# A Minibinder on the Surface of YceD

The surface covered here belongs to YceD, the large ribosomal RNA subunit accumulation protein, from Gammaproteobacteria. It combines an exposed strand, the loops around it, and a helix that runs into a short greasy loop. The binder is a single chain of 71 residues. The structures and the outcomes alike, whether gain, loss or tie, are computed, not measured.

Target sequence: MKLSDSISIKPSLNDNQRIKGEYKIDNFEKIVRLIQKDHLNARDFKDSRDWLKEKVRIDLKQEIADLNSDEKKISGSVKIKLYLTCQNCLCIVESNLKIPVSIILCKKSKKVIKGYEIWEIYEEKIKLNDLIEELIIISLPLYFKHERSEDCIVYDYEPESDRTKTLPFANLKNQLNNDE

Starting binder sequence: MIRRDRGYAEIERVDDRYRVVVYAEPADGRPVRIRPLLRFRPVGDGLAFVIVVDDLERAERVARRILAYLQ

The predicted pose of the binder on its target:
Amino acid sequence: MKLSDSISIKPSLNDNQRIKGEYKIDNFEKIVRLIQKDHLNARDFKDSRDWLKEKVRIDLKQEIADLNSDEKKISGSVKIKLYLTCQNCLCIVESNLKIPVSIILCKKSKKVIKGYEIWEIYEEKIKLNDLIEELIIISLPLYFKHERSEDCIVYDYEPESDRTKTLPFANLKNQLNNDE
Amino acid sequence: MIRRDRGYAEIERVDDRYRVVVYAEPADGRPVRIRPLLRFRPVGDGLAFVIVVDDLERAERVARRILAYLQ
């Protein structure tokens, strides 16, 4: 399925299709802009373009919830390798995200089917590109950091500046003030 | 309510679910100029995003993530 192809919330002859594919990150303009903006905060920023070639891998299935409904169930996963700035040390770190997808596309909220999130769609169709992009954006961590603290340079640094700053100077001051 | 510079979010419990509404507001008297996510719709002079999720922790994370996107 091409990224420019659309998914309709109306019942169709092609319902129950598997949507499986790999697409370069550079196809997703909003994600590219988010990552570029994020990288401006990094101390090890390089204007590399290698991450643009990383792939978004999707494995989704669309189903009709009911033949007489304007509802479409979409389930599966989106996998993406991202390079994001660690909020602790400000170094760019590789992150592999697996985004579970379990959503119902409809025009108006309905009673929850357990295990599905409701996405209210105001158009009759959505582009595959837009769907994937939004799935990724809402799943981005709010505070990104190294998964392992040992890999983070802040782990080797005592950030309690008031306490750690005073230990060397406090000892020196204590030595100077010991005459008192 | 969760308020930020470019908008705010409301979370309403509806039965055993949580309806998240994020309002994107004009800044400095200018209309909202971001390219909207596919689920934003016009509301007044701004845009609204709506999702229904199963639990409050997920609702709060989505609200904050979308508000951060507006920044």

The target's strand offers Glu117, Ile118, Trp119 and Glu120, a mix of acids and hydrophobic side chains. Its helix contributes Asp130, Leu131, Glu134, Ile137 and Ile138, then gives way to Ser139, Leu140, Pro141 and Leu142. Lys30 and Leu34 sit on another helix. In the starting model, the binder meets these with its strand 5, the loop around residues 35–39, and its helix 1. Each design below is compared with the parent, the best design so far.

## Strand 5 and the loop that follows

In the binder's strand 5, Val52 changes, and so does Gln71 at the chain's end: how does Val52→Trp + Gln71→Tyr compare with the starting design?

Predicted binding is essentially unchanged, so the starting design remains the parent. Val52 packs on the target's Ile118 and pairs with it backbone to backbone. Trp52 keeps both and adds contacts with the target's Ser109, Val112 and Glu120, while Tyr71 finds no lasting partner. The binder's Arg19 loses its salt bridge to the target's Glu120, which may offset the larger ring's gains.

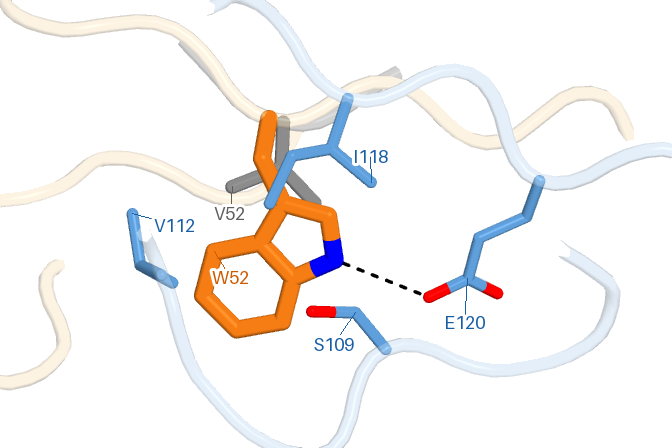
Close-up of Val52→Trp, with the old side chain in gray, the new one in orange, and the target's Ser109, Val112, Ile118 and Glu120 in blue. Throughout, dashed lines are the polar contacts of just the one model drawn; only those that persist from model to model count as bonds in the text.

Just past strand 5, in a loop, what does Asp54→Gln do?

The modelled interface improves, and Gln54 is carried forward. Asp54 only grazes the target's Gly115 and Tyr116, whereas Gln54 settles against Gly115. A longer, uncharged side chain probably suits this spot better. On the binder's helix, Arg65 also gains a hydrogen bond to the backbone of the target's Ile137, though a few contacts from the binder's 35–39 loop are lost.

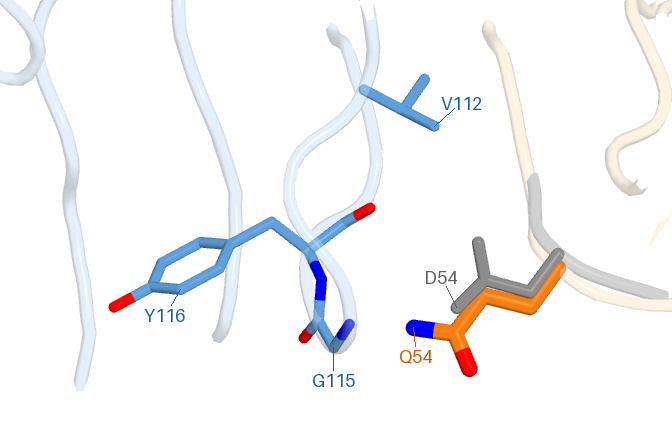
Close-up of Asp54→Gln beside the target's Val112, Gly115 and Tyr116.

## Helix 1 against the target's 137–142 stretch

Two arginines on the binder's helix 1 become smaller polar residues: what follows from Arg61→Gln + Arg65→Asn?

This design is predicted to bind better, and both changes join the parent. Arg61 hardly meets the target, but Gln61 hydrogen-bonds to the backbone of the target's Ser139 and Leu140. Asn65 does the same with Ile137, Ile138 and Leu140, where Arg65 reached only Ile137. Compact amides seem well matched to this exposed backbone. The binder's Arg58 also gains hydrogen bonds at Ile138 and Ser139. The pair shares the credit for now.

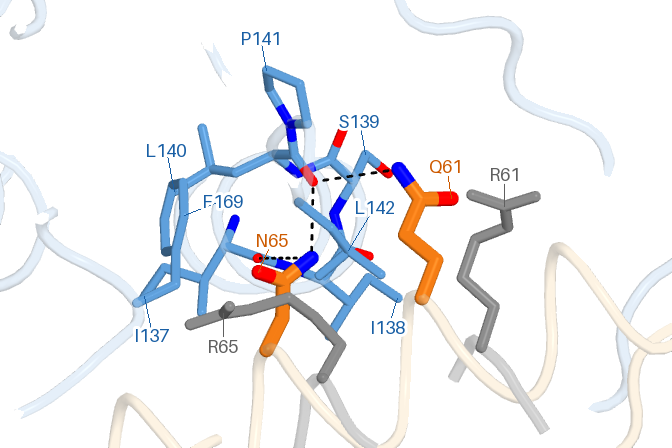
Close-up of Arg65→Asn and Arg61→Gln with the target's Ile137, Ile138, Ser139, Leu140, Pro141, Leu142 and Phe169.

With Gln61 kept, what if position 65 alone goes back, Asn65→Arg?

The design comes out behind in the prediction, so Asn65 stays. Arg65 packs on the target's Ile138, Leu140 and Leu142 but makes none of Asn65's hydrogen bonds to the backbone. Those bonds appear to be worth more than the extra packing. As the only change, this one shows that Asn65 itself helps in the model.

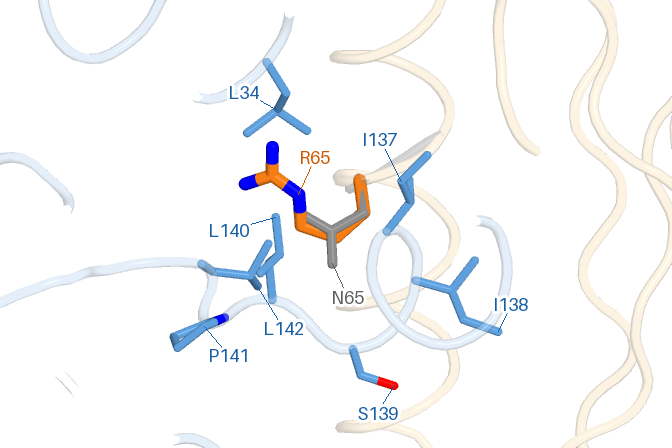
Close-up of Asn65→Arg with the target's Leu34, Ile137, Ile138, Ser139, Leu140, Pro141 and Leu142.

One change falls in strand 5 and one on the helix: how does Phe49→Asp + Asn65→Ser fare?

It is predicted to destabilize the complex badly, and the parent stands. Ser65 still touches the target's Ile138 but loses the hydrogen bonds of Asn65, probably because it is too short. Asp49 gains a backbone pairing with the target's Glu120, yet the whole binder shifts and its Arg39 loses the salt bridge to the target's Glu134. The two changes cannot be separated.

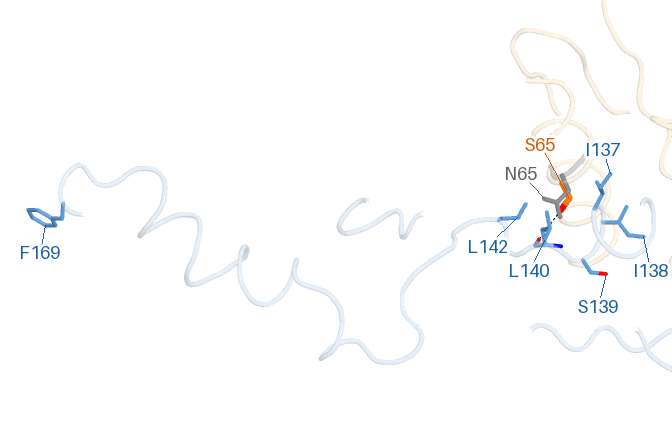
Close-up of Asn65→Ser with the target's Ile137, Ile138, Ser139, Leu140, Leu142 and Phe169.

What becomes of the helix with Gln61→Glu + Arg64→Gly?

Predicted binding is reduced, and neither change is kept. Glu61 loses Gln61's hydrogen bonds to the backbone of the target's Ser139 and Leu140, and Gly64 gives up nearly all of Arg64's packing on Leu142. A charged acid may suit this backbone less well than a neutral amide, and glycine has no side chain to offer. Either change could be to blame.

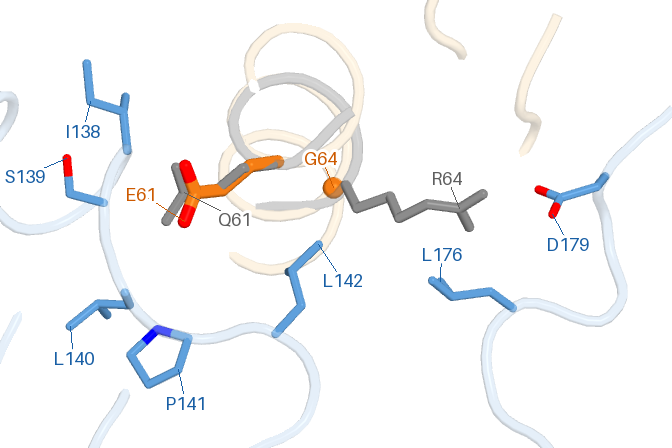
Close-up of Gln61→Glu and Arg64→Gly with the target's Ile138, Ser139, Leu140, Pro141, Leu142, Leu176 and Asp179.

Again on helix 1, what does Gln61→Ser + Ala68→Leu bring?

The modelled interface deteriorates sharply, so the parent is retained. Ser61 only brushes the target's Ile138 and Leu142, and the hydrogen bonds made by Gln61 vanish, which fits a side chain too short to reach. Leu68 adds little more than a glancing touch on Leu142. Elsewhere, the binder's Arg58 loses its bond to the target's Ser139. The share owed to each change is unknown.

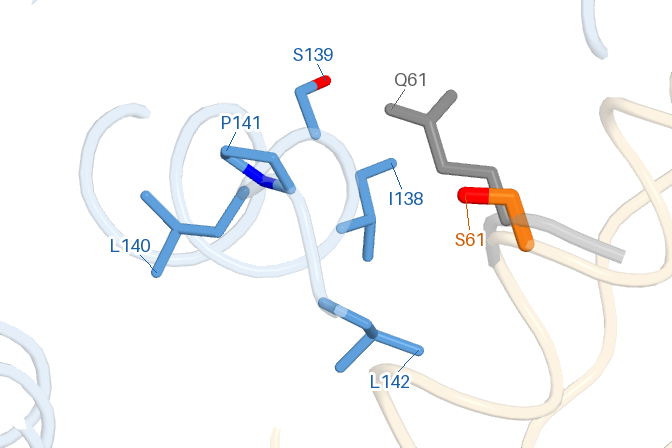
Close-up of Gln61→Ser with the target's Ile138, Ser139, Leu140, Pro141 and Leu142.

How does the helix respond to Val62→Leu + Arg64→Asn?

This design is predicted to bind much worse, and it is set aside. The direct contacts explain little: Leu62 still packs on the target's Ile138, as Val62 does, and Asn64 still meets Leu142, as Arg64 does. The damage shows nearby, where the binder's Arg58 loses hydrogen bonds at Ile138 and Ser139, and Gln61 loses its bond at Ser139. The larger Leu62 may disturb its neighbours, but the paired changes leave that open.

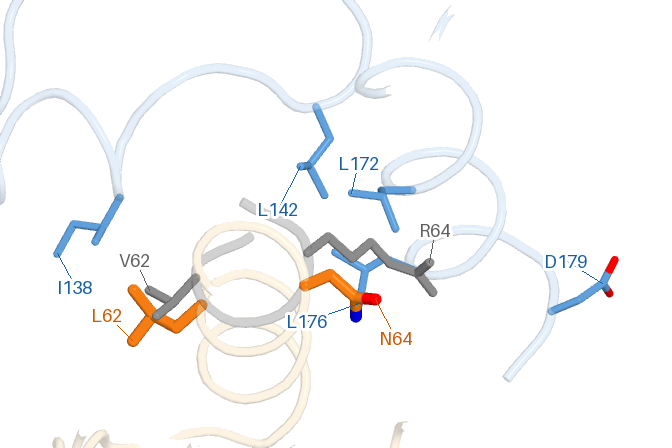
Close-up of Arg64→Asn and Val62→Leu with the target's Ile138, Leu142, Leu172, Leu176 and Asp179.

What happens when two adjacent helix residues change, Asn65→His + Ile66→Asn?

Predicted binding is greatly reduced, and the parent keeps both original residues. His65 holds a hydrogen bond to the backbone of the target's Leu140 but loses those to Ile137 and Ile138. Ile66 packs on Ile138, while Asn66 scarcely meets it. Putting a polar group in place of a greasy one there is a likely cost, though His65 may share the blame.

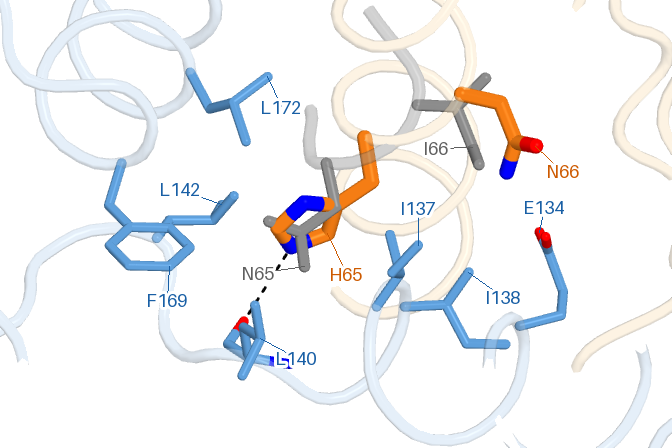
Close-up of Asn65→His and Ile66→Asn with the target's Glu134, Ile137, Ile138, Leu140, Leu142, Phe169 and Leu172.

What does a single large ring do on the helix, in Val62→Trp?

It is predicted to destabilize the complex strongly, and Val62 stays. In the parent, Val62 packs on the target's Ile138. With Trp62 the model does not settle on a reliable placement, so there are no new contacts to interpret. The ring may simply be too big for the space valine fills. No other change is present, so the predicted loss belongs to this one.

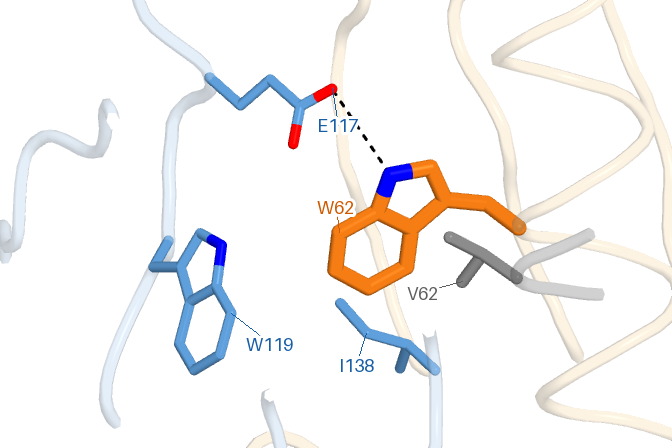
Close-up of Val62→Trp with the target's Glu117, Trp119 and Ile138.

One change lies in the loop after strand 5 and one on the helix: where does Gln54→Arg + Gln61→Tyr end up?

It falls far behind in the prediction, and both glutamines remain. Gln54 bonds to the backbone of the target's Gly115, and Gln61 to that of Ser139 and Leu140. The new design has no trustworthy placement, so the contacts cannot say what Arg54 or Tyr61 does, or which matters more.

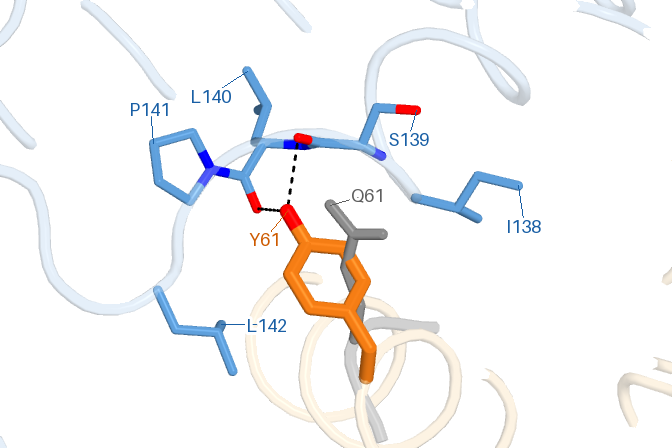
Close-up of Gln61→Tyr with the target's Ile138, Ser139, Leu140, Pro141 and Leu142.

## The 35–39 loop and its neighbours

Moving to the binder's strand 1 and the loop at residue 35, what is the effect of Arg4→Met + Arg35→Glu?

Predicted binding holds level, and the parent is unchanged. Residue 4 has no lasting contact with the target before or after. Arg35 has none in the parent either, while Glu35 forms a salt bridge with the target's Lys30. Opposite charges attract, but the benefit may be cancelled by the cost of drawing both groups out of water.

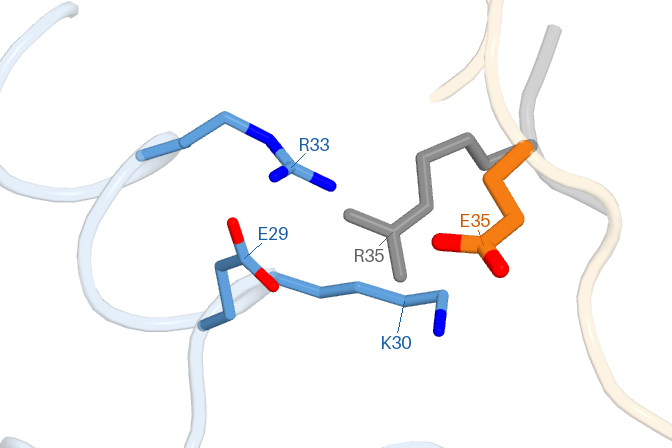
Close-up of Arg35→Glu with the target's Glu29, Lys30 and Arg33.

The same loop and the helix change together in Leu38→Met + Gln61→Phe: does the prediction move?

It does, downward: the design is predicted to bind worse, and the parent stays. Met38 keeps its backbone hydrogen bond to the target's Glu134 but trades packing on Ile126 for packing on Asp130. Phe61 still packs on Ser139 and Leu142, but its purely hydrocarbon ring cannot replace glutamine's hydrogen bonds, a plausible part of the loss. The binder's Arg58 and Val62 also lose contacts around Ile138, and the two changes remain entangled.

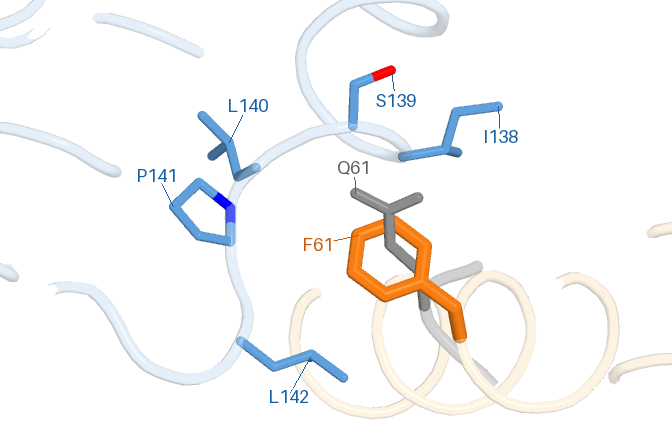
Close-up of Gln61→Phe with the target's Ile138, Ser139, Leu140, Pro141 and Leu142.

An arginine leaves the loop and another appears in strand 5: what does Arg39→Gly + Phe49→Arg give?

The design comes out ahead in the prediction, and both changes are carried forward. Arg39 packs on the target's Trp119 and Ile121 and forms a salt bridge with Glu134; Gly39 gives these up. Arg49 takes over the salt bridge to Glu134, where Phe49 made only faint contact. Charge pairing from position 49 may suit the interface better, but the two changes have to share the credit. The binder's Val50 also gains backbone pairing with the target's Glu120.

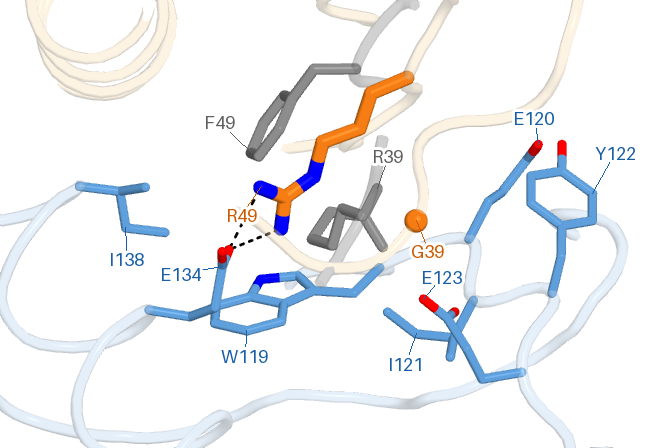
Close-up of Arg39→Gly and Phe49→Arg with the target's Trp119, Glu120, Ile121, Tyr122, Glu123, Glu134 and Ile138.

## Strand 5 and the surrounding positions

With Gly39 and Arg49 now in the parent, what does Pro36→Glu + Val52→Ile do?

Predicted binding is about the same, so neither change is adopted. Glu36 keeps the backbone hydrogen bond to the target's Lys30 and adds a salt bridge with Arg33. Ile52 repeats Val52's packing and backbone pairing with Ile118. The added charge pair seems to bring little net benefit.

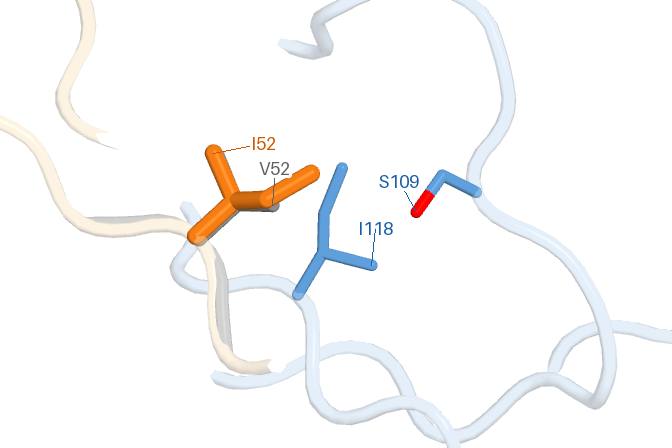
Close-up of Val52→Ile with the target's Ser109 and Ile118.

What if Val52→Ile is joined instead by a loop change, Asp15→Gly?

The prediction again shows no real difference, and the parent remains. Residue 15 has no lasting contact with the target in either form, and Ile52 makes the same contacts with Ile118 as Val52. The two side chains are similar in size and greasiness, which fits the tie. A new salt bridge from the binder's Arg35 to the target's Glu123 does not shift the result.

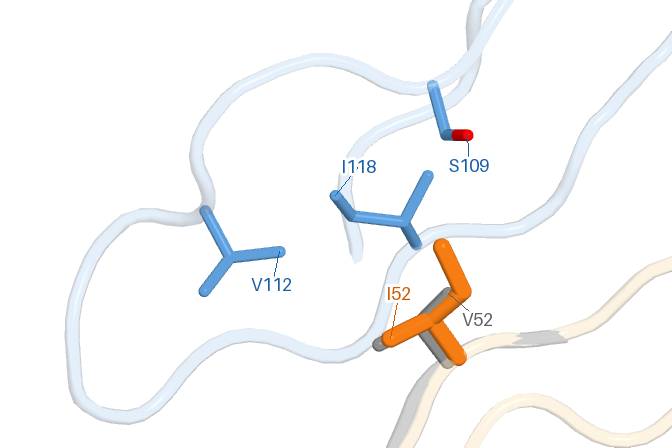
Close-up of Val52→Ile with the target's Ser109, Val112 and Ile118.

Strand 3 and the start of helix 1 change in Arg17→Val + Arg58→Glu: what is the result?

The complex is predicted to be far less stable, and both arginines stay. Arg58 forms a salt bridge with the target's Glu117 and hydrogen-bonds at Ile138 and Ser139. Glu58 loses all of this and sets one negative charge near another, a probable source of trouble. Val17 does pack on the target's Val112, so nothing in its own contacts looks harmful, but the changes were not tested apart.

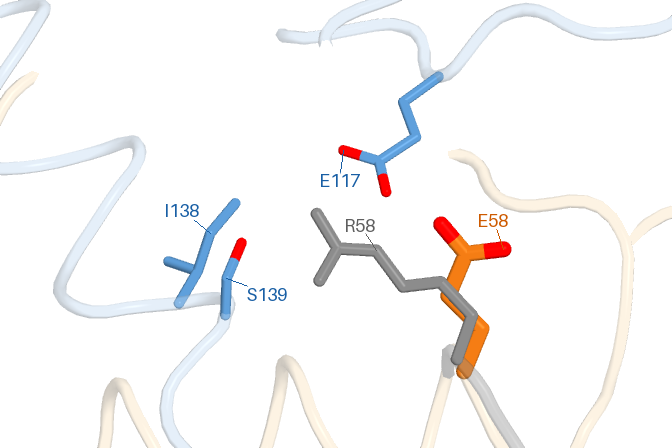
Close-up of Arg58→Glu with the target's Glu117, Ile138 and Ser139.

And with a different partner, how does Val52→Ile + Asp55→Thr compare?

It is predicted to bind about as well as the parent, which is kept. Ile52 once more preserves the packing and backbone pairing with the target's Ile118. Residue 55 has no steady contact with the target as either Asp or Thr, which is consistent with the tie.

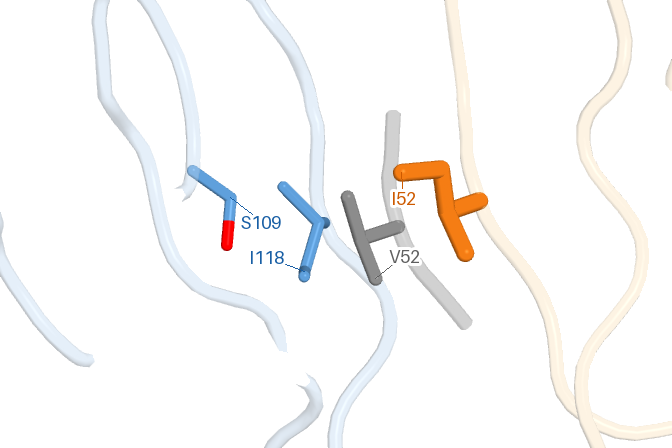
Close-up of Val52→Ile with the target's Ser109 and Ile118.

## The whole interface

The best design overall is the one that brought in Gly39 and Arg49. It differs from the starting binder by Arg39→Gly, Phe49→Arg, Asp54→Gln, Arg61→Gln and Arg65→Asn, and is predicted to bind far better.

Final binder sequence: MIRRDRGYAEIERVDDRYRVVVYAEPADGRPVRIRPLLGFRPVGDGLARVIVVQDLERAEQVARNILAYLQ

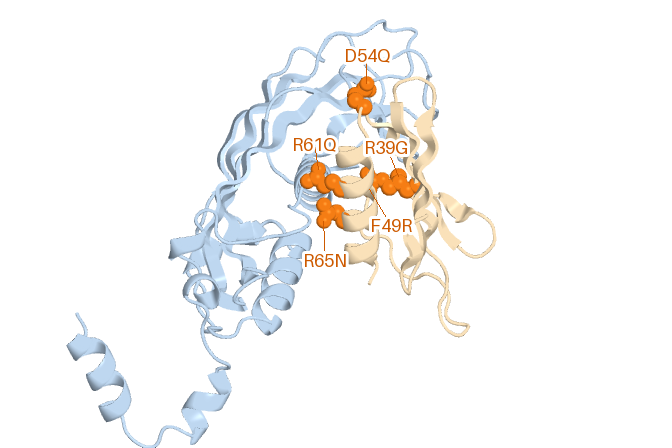
The whole final complex, with the target in pale blue, the binder in pale orange, and the side chains that differ from the start as orange spheres.

## What this target wants from a binder

The predictions favor a helix that meets the target's 137–142 stretch with compact amides. Asn65 is the firmest case, since returning it to arginine alone costs predicted binding. Gln61 looks similar: glutamate, serine, tyrosine and phenylalanine all fall behind, though each arrives with another change. Between them, position 62 favors valine, and tryptophan there is a clear risk. Position 66 probably wants a hydrophobic residue against Ile138.

The target's acids call for basic partners. Arg58 answers Glu117, and Arg49 answers Glu134, although the gain at 49 came together with Gly39. Acids at binder positions 49 and 58 are best avoided, with the caution that each was tried in a pair. Gln54 suits Gly115 on its own evidence.

Strand 5 needs its backbone pairing with Ile118 and a side chain that packs there; at position 52, valine and isoleucine serve equally well. Extra salt bridges from positions 35 and 36 bring no predicted gain, so effort is better spent on the helix and on the partners of Glu117 and Glu134.